Tuning a nanobody against a formaldehyde-activating protein

The target is a glutathione-dependent formaldehyde-activating protein from Burkholderiaceae: MTAQPIHEGGCACGAVRVRVTGEPKEVNLCHCMTCRRIHGAPFGVYAIFPRAAFQVSGDTAAWASSATGKRHHCPVCGSPVYLAFDGVDEIEVPTGIFDEIGLYPPQYEIWCRSAEPWHDAQGRPRYARGAP

The starting nanobody is: EVQLVESGGGLVQPGGSLRLSCTASGMIFDIILMGWYRQAPGNQRELAATINDDGSTYYADSVKGRFTISRDKNTVYLQMNSLKPEDTAVYYCHLESEGPDGLVEDYWGQGTQVTVSS

A model of the two together, with the target as the first chain:
């Protein structure tokens, strides 16, 4: 048996830490206005893991962004840490919080209708709104 | 609360013109598109025209060349020329916006009657 990789990350101030085991199911780059505002940046990049692959330590505050969706952030520094939906076996982690650079290249881009004009998708599939 | 307020409907003779307008009020951000649907008695509501936030437009074949959609910020207009009795319908303003997490939110006006009869 081959041991699965383990990667760690966390918020800017260190109060919230995360750990993931194995590879993400998928990685997307999202240009939607929510992602832009949440990150204060032109887009967000999310690695999607099964819940069992994800561990978090430290207290988070949550924003109920939809009926079942909650976006968790560090209450001290404000860093976004993860997104979860009730009844869904997935945790979405902003890839910018990992300690190691280069872990999770995005595989496709969504909400490209709000992409910055200078953004280059580098041949990745682009969807004007959500992926089909 | 977002509300769409339509105006400009009425009674007009065949070959005449009307200009519909619709203004979105309330706190609305991130408009994706605005448009007009219509519903004649006994029929399903159907798309007549849309305009995206980048200015691109779409028209149903039944109105192409006769109707012109335009937008100024939160107000959408439908210029209807060469009106036919078949254009008689309630016209509904429609707005799509981006909600949280990339959800699409749809808003509808109460409708304005357009009647084309001799």

Residues are numbered sequentially along each chain, without an antibody numbering scheme. All structures and outcomes here are computed, so experiments could tell a different story.

The site includes the target's helical M33, T34 and R37, strand residues R71 and F85, and loop residues C32, S65, S66, W111, R113 and R129. The binder's D30, D53, E96 and D101 form salt bridges with R37, R113, R129 and R71, respectively. Its I32 rests against W111 and R113, while its E98 lies against C32, M33 and W111 and hydrogen-bonds to the M33 backbone. Each mutant is compared with the parent, meaning the best design so far.

Does V104->E, in CDR3, make a better binder? No, predicted binding is about equal. The valine only grazes the target's W111 and R129, whereas glutamate packs against both and forms a salt bridge with R129. In CDR1, however, the binder's D30 loses M33 and R37, which I28 and F29 pick up in other ways. The gains and losses may cancel, and the parent stays.

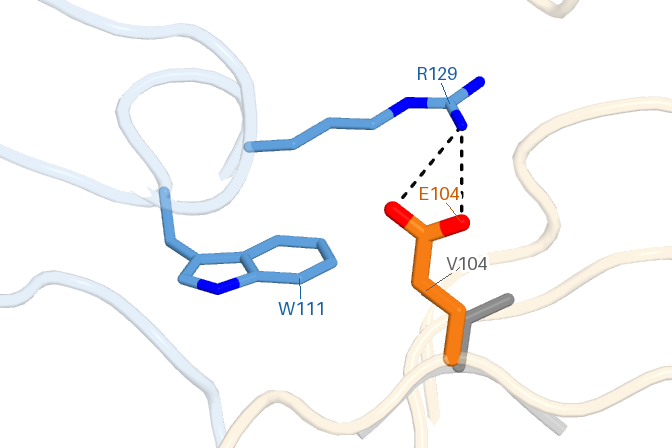
V104->E beside the target's W111 and R129, with the old side chain gray, the new one orange and target residues blue. Each close-up shows one of several predicted models, with close polar atoms joined by dashes; the text goes by what most predictions agree on, which may be fewer bonds.

Does G102->E, also in CDR3, bind more poorly than the parent? No, it is predicted to bind more strongly. Glycine hardly reaches the target's C32 and W111, but glutamate packs against W111. Next door, the binder's D101 gains contact with S66 and loses a backbone hydrogen bond to T34. The new glutamate forms no salt bridge, so the benefit may come from covering the tryptophan. This mutant becomes the parent.

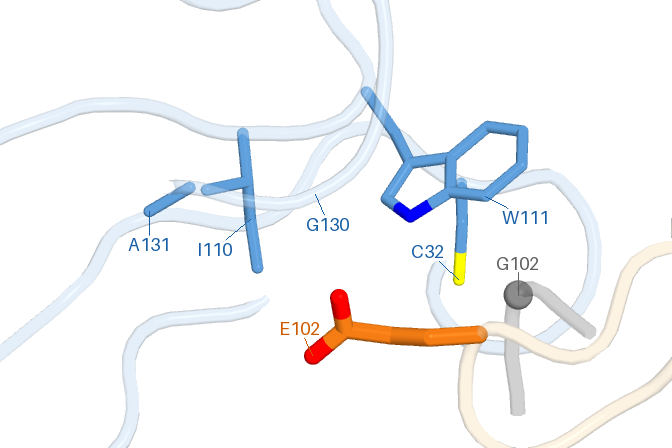
G102->E with the target's C32, I110, W111, G130 and A131.

Does L103->F, at the next position, compromise binding? Yes, predicted binding falls sharply. Leucine brushes the target's S66 and phenylalanine packs against it, so the contacts do not explain the drop. The leucine stays.

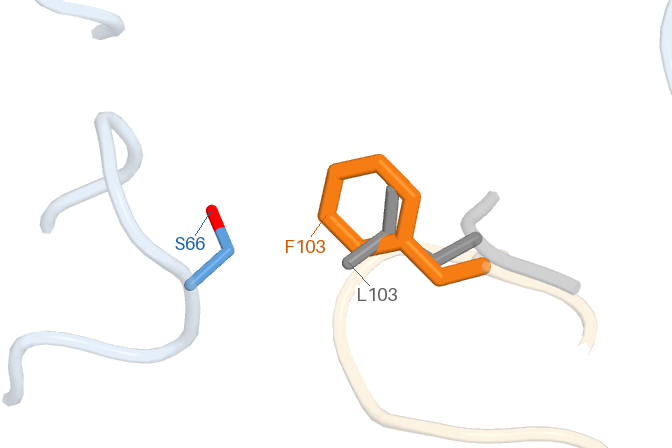
L103->F beside the target's S66.

Is I32->W, in CDR1, favourable or unfavourable? The prediction is strongly unfavourable. Isoleucine fits against the target's W111, R113 and R129, while the mutant has no reliable bound arrangement. Tryptophan can stack well with arginine, but here it is probably too bulky for the space.

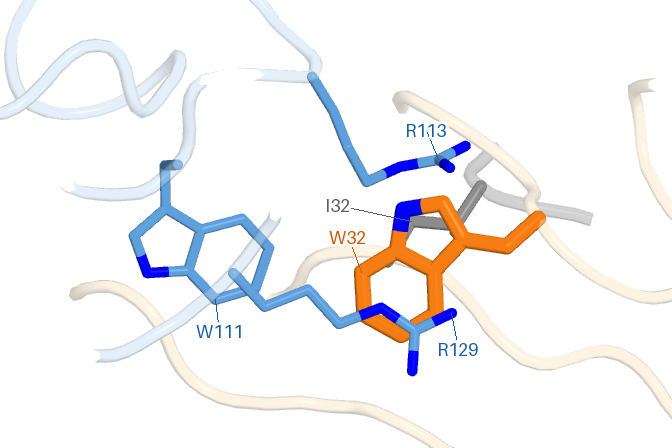
I32->W among the target's W111, R113 and R129.

Is L33->Y + D53->N + L103->Q a good idea or a bad one? A bad one, as predicted affinity drops steeply. Tyrosine at binder position 33 skims the target's R129 just as leucine does, and glutamine at 103 loses the light touch on S66. In CDR2, neutral asparagine gives up the salt bridge to R113. That is a plausible cost, although the replacements cannot be judged separately.

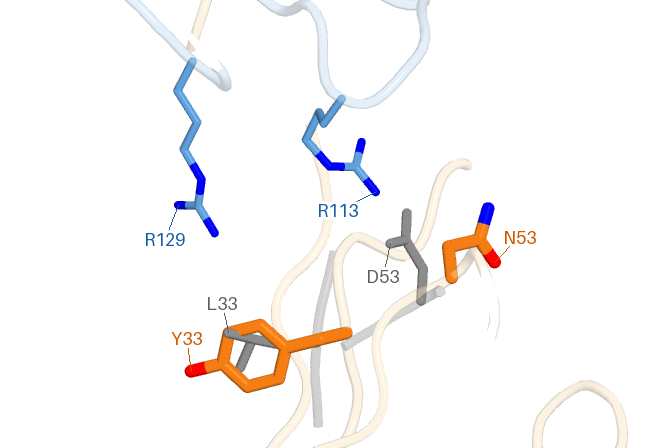
D53->N and L33->Y with the target's R113 and R129.

How does binding shift, if at all, with D30->N + E96->Q + E102->Q? It is predicted to shift far downward, with no dependable placement on the target. Each amide keeps roughly the shape of the acid it replaces but lacks the charge. The binder's D30 and E96 pair with the target's R37 and R129 in the parent, so shape alone seems insufficient somewhere in this set.

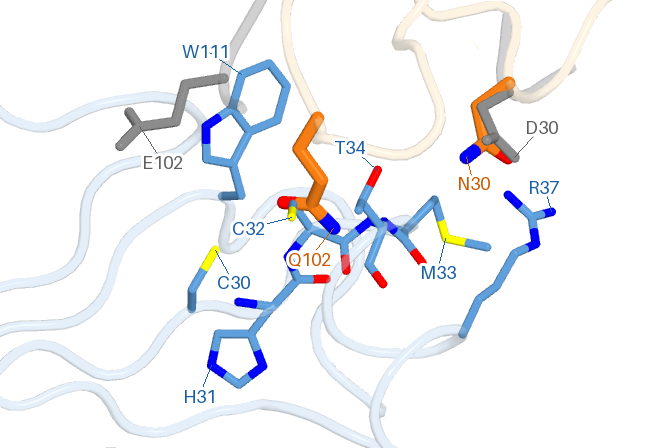
E102->Q and D30->N laid onto the parent's pose, near the target's C32, M33, R37 and W111.

Would you agree that D101->Y improves on the parent? The prediction disagrees: binding is much worse, and the complex becomes uncertain. This CDR3 aspartate hydrogen-bonds to the target's S65 and S66, packs against F85 and pairs with R71. Tyrosine is large and uncharged, and probably cannot reproduce that compact polar network.

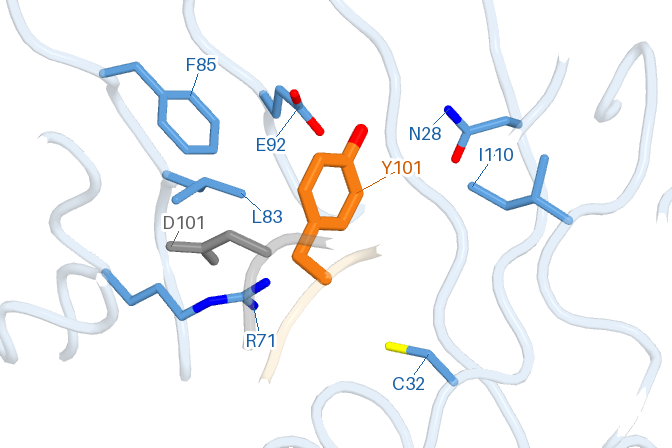
D101->Y laid onto the parent's pose, near the target's R71, L83 and F85.

Is it true that D30->E + G99->H + D101->P weakens binding? Yes, greatly, according to the prediction, which finds no convincing fit. Glutamate keeps the charge facing the target's R37 but extends its reach, and histidine adds bulk where glycine just meets T34. Proline removes the acid facing R71 and constrains the CDR3 backbone. Any of these could contribute.

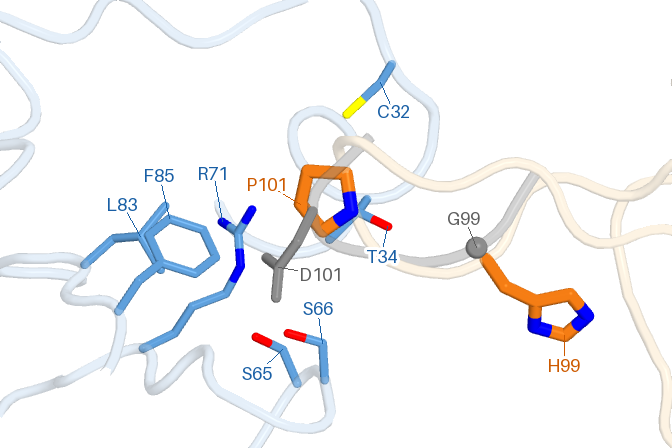
D101->P and G99->H laid onto the parent's pose, near the target's T34, S65, S66 and R71.

Does binding survive D30->P + G99->R + D101->E? No, it is predicted to suffer badly, and the binder's position is unresolved. Keeping an acid at binder position 101 does not rescue this combination. Glutamate may be too long for the target's serines and R71, but proline also removes R37's partner, and the new arginine brings positive charge toward an arginine-rich surface.

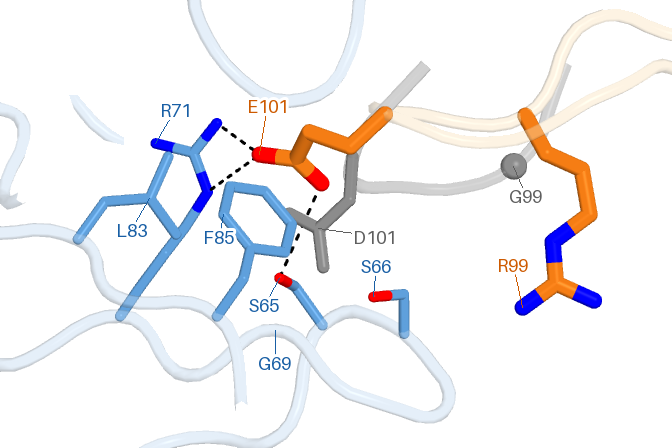
D101->E and G99->R with the target's S65, S66, R71 and F85.

Does D30->Q + I32->Y + D101->N help or hurt? It hurts predicted binding severely and leaves no trustworthy complex. The amides can still make hydrogen bonds, but cannot form salt bridges with the target's R37 and R71. Tyrosine also puts a large ring near W111, where tryptophan has already fared poorly.

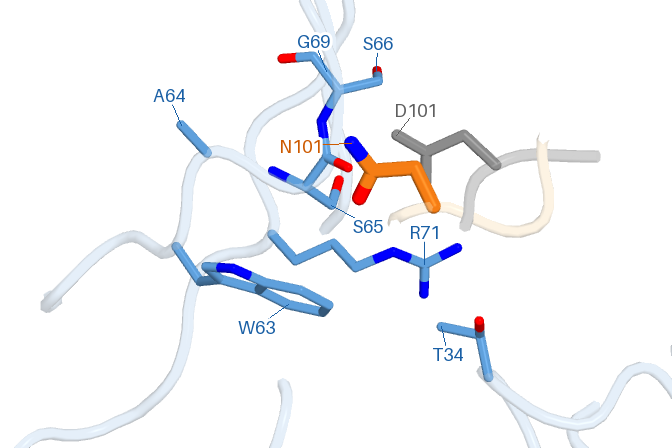
D101->N laid onto the parent's pose, near the target's T34, S65, S66 and R71.

Is L33->N + D53->N + D101->A worth making? No, expected affinity plunges, and the docking is again uncertain. The binder's L33 has little contact to lose, but the other replacements remove the charged partners of the target's R113 and R71. Alanine also has no side-chain group to hydrogen-bond with S65 and S66.

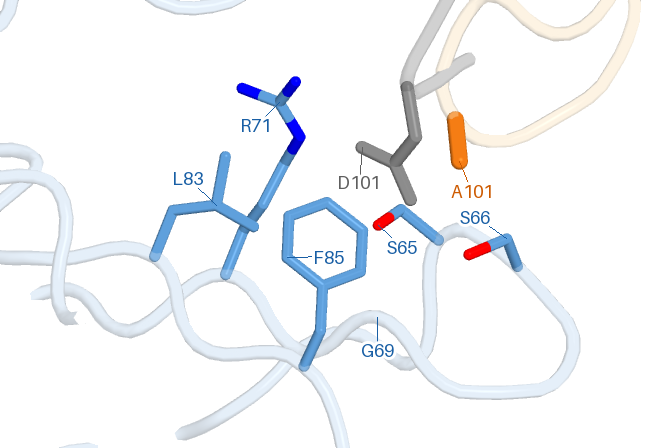
D101->A laid onto the parent's pose, near the target's S65, S66, R71 and F85.

Which way does E96->Y move binding? Far downward in the prediction, with no settled binding mode. This lone CDR3 replacement swaps the glutamate that pairs with the target's R129 for a neutral ring. Bulk may matter, but lost charge would also fit the earlier mutant containing glutamine here.

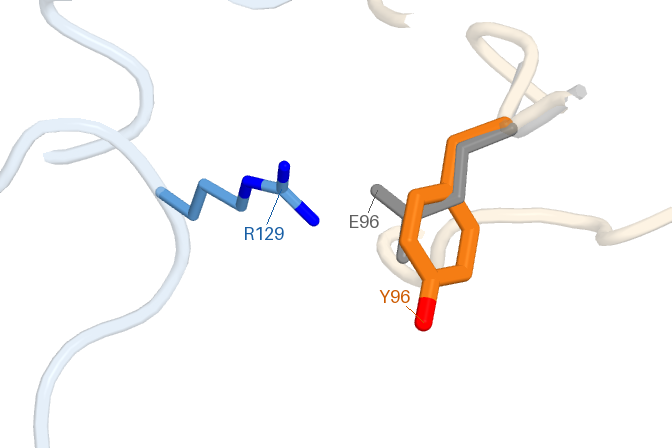
E96->Y laid onto the parent's pose, beside the target's R129.

Does G99->R + D101->N + E102->T beat the parent? No, predicted binding is much weaker, and the binder cannot be placed reliably. Together these replacements take two negative charges from CDR3 and add a positive one, a likely mismatch near the target's R71. Threonine also replaces the side chain resting on W111, with an effect that cannot be separated from the rest.

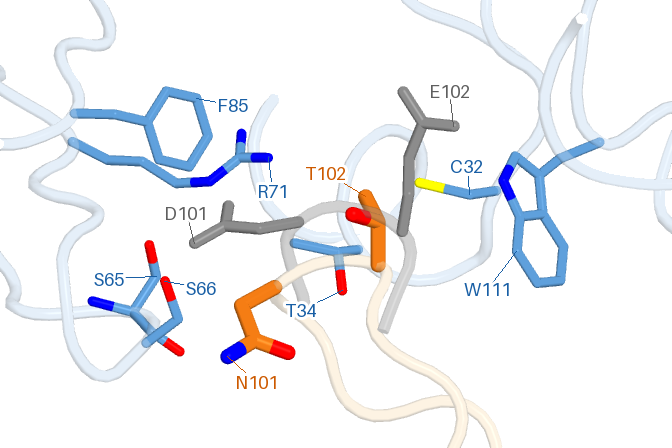
D101->N and E102->T laid onto the parent's pose, near the target's S65, S66, R71 and W111.

Is P100->G + E102->A + L103->F a poorer binder? No, it is predicted to bind more strongly, and it becomes the parent. Glycine gives up proline's packing on the target's W63 and S65, only grazing T34, S65 and S66. Alanine fits against both C32 and W111, phenylalanine now reaches F85 as well as S66, and the binder's D101 regains its backbone hydrogen bond to T34.

The same phenylalanine fares badly when introduced alone, so its surroundings evidently matter. A more flexible backbone and a smaller neighbour may let the loop settle with the ring against F85, though no single replacement can take the credit.

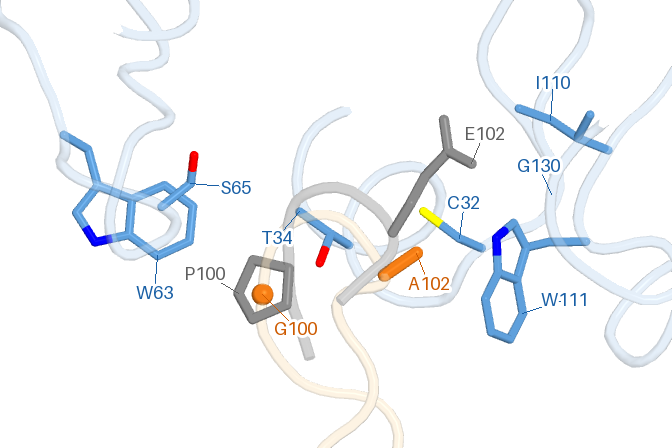
E102->A and P100->G with the target's C32, T34, W63, S65 and W111.

Does S97->L + G100->A + F103->L undermine binding? Yes, predicted binding declines. Neither residue at binder position 97 holds a steady target contact, and alanine at 100 restores packing on W63 and S65. Leucine at 103, however, loses F85 and merely brushes S66, while the binder's D101 also loses packing on S66. The contacts lost may matter more than those regained, and the parent stays.

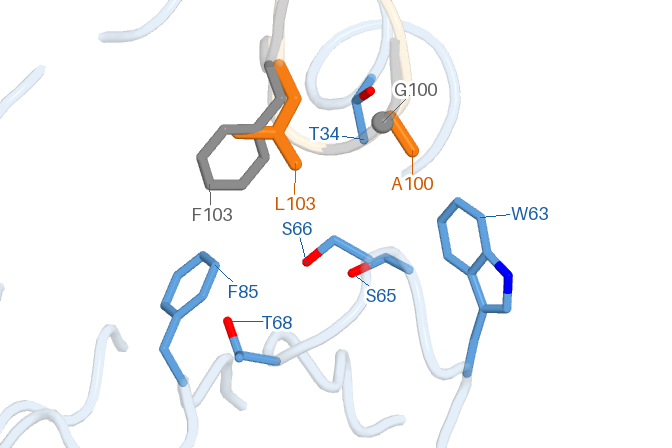
G100->A and F103->L with the target's W63, S65, S66 and F85.

Is D30->R + I31->A + F103->L favourable? It is predicted to be very unfavourable, with no credible bound arrangement. The binder's I31 has no steady contact to lose, but arginine at 30 puts a positive charge opposite the target's R37, and leucine removes the ring that meets F85. Repulsion and lost packing are both plausible causes.

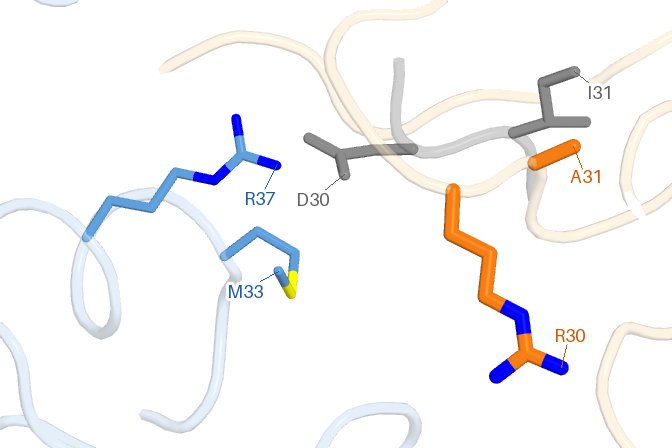
D30->R and I31->A with the target's M33 and R37.

The best design overall carries P100->G + G102->A + L103->F relative to the start: EVQLVESGGGLVQPGGSLRLSCTASGMIFDIILMGWYRQAPGNQRELAATINDDGSTYYADSVKGRFTISRDKNTVYLQMNSLKPEDTAVYYCHLESEGGDAFVEDYWGQGTQVTVSS

It is predicted to bind far better than the starting nanobody, although confidence in its modelled interface is only moderate.

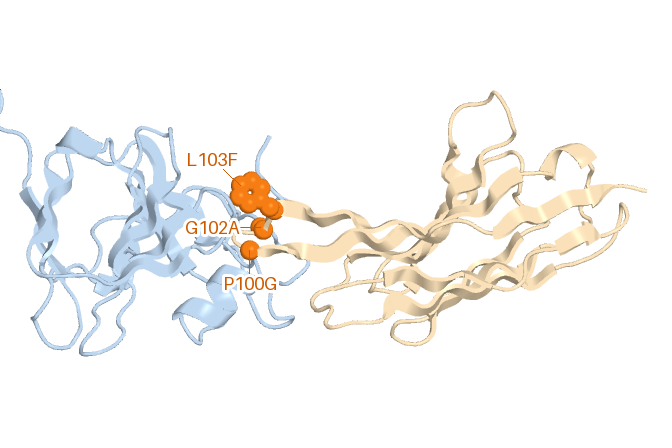
The final complex, with the target pale blue, the binder pale orange and side chains that differ from the start as orange spheres.

The predictions favor a binder that meets this target's arginines with acids: D30 for R37, D53 for R113, E96 for R129 and D101 for R71. The evidence is most direct for E96 and D101, since D30 and D53 change only alongside other residues. The binder's E98 also sits in the interface, against C32, M33 and W111, but is never varied.

Around these charges, the predictions favor compact hydrophobic side chains against the target's W111, supplied by the binder's I32, A102 and V104. An aromatic F103 against the target's F85 is favored in the company of G100 and A102. They argue against large rings at binder positions 32, 96 and 101, against neutralizing or reversing the paired acids, and against assuming that an extra contact means a better binder.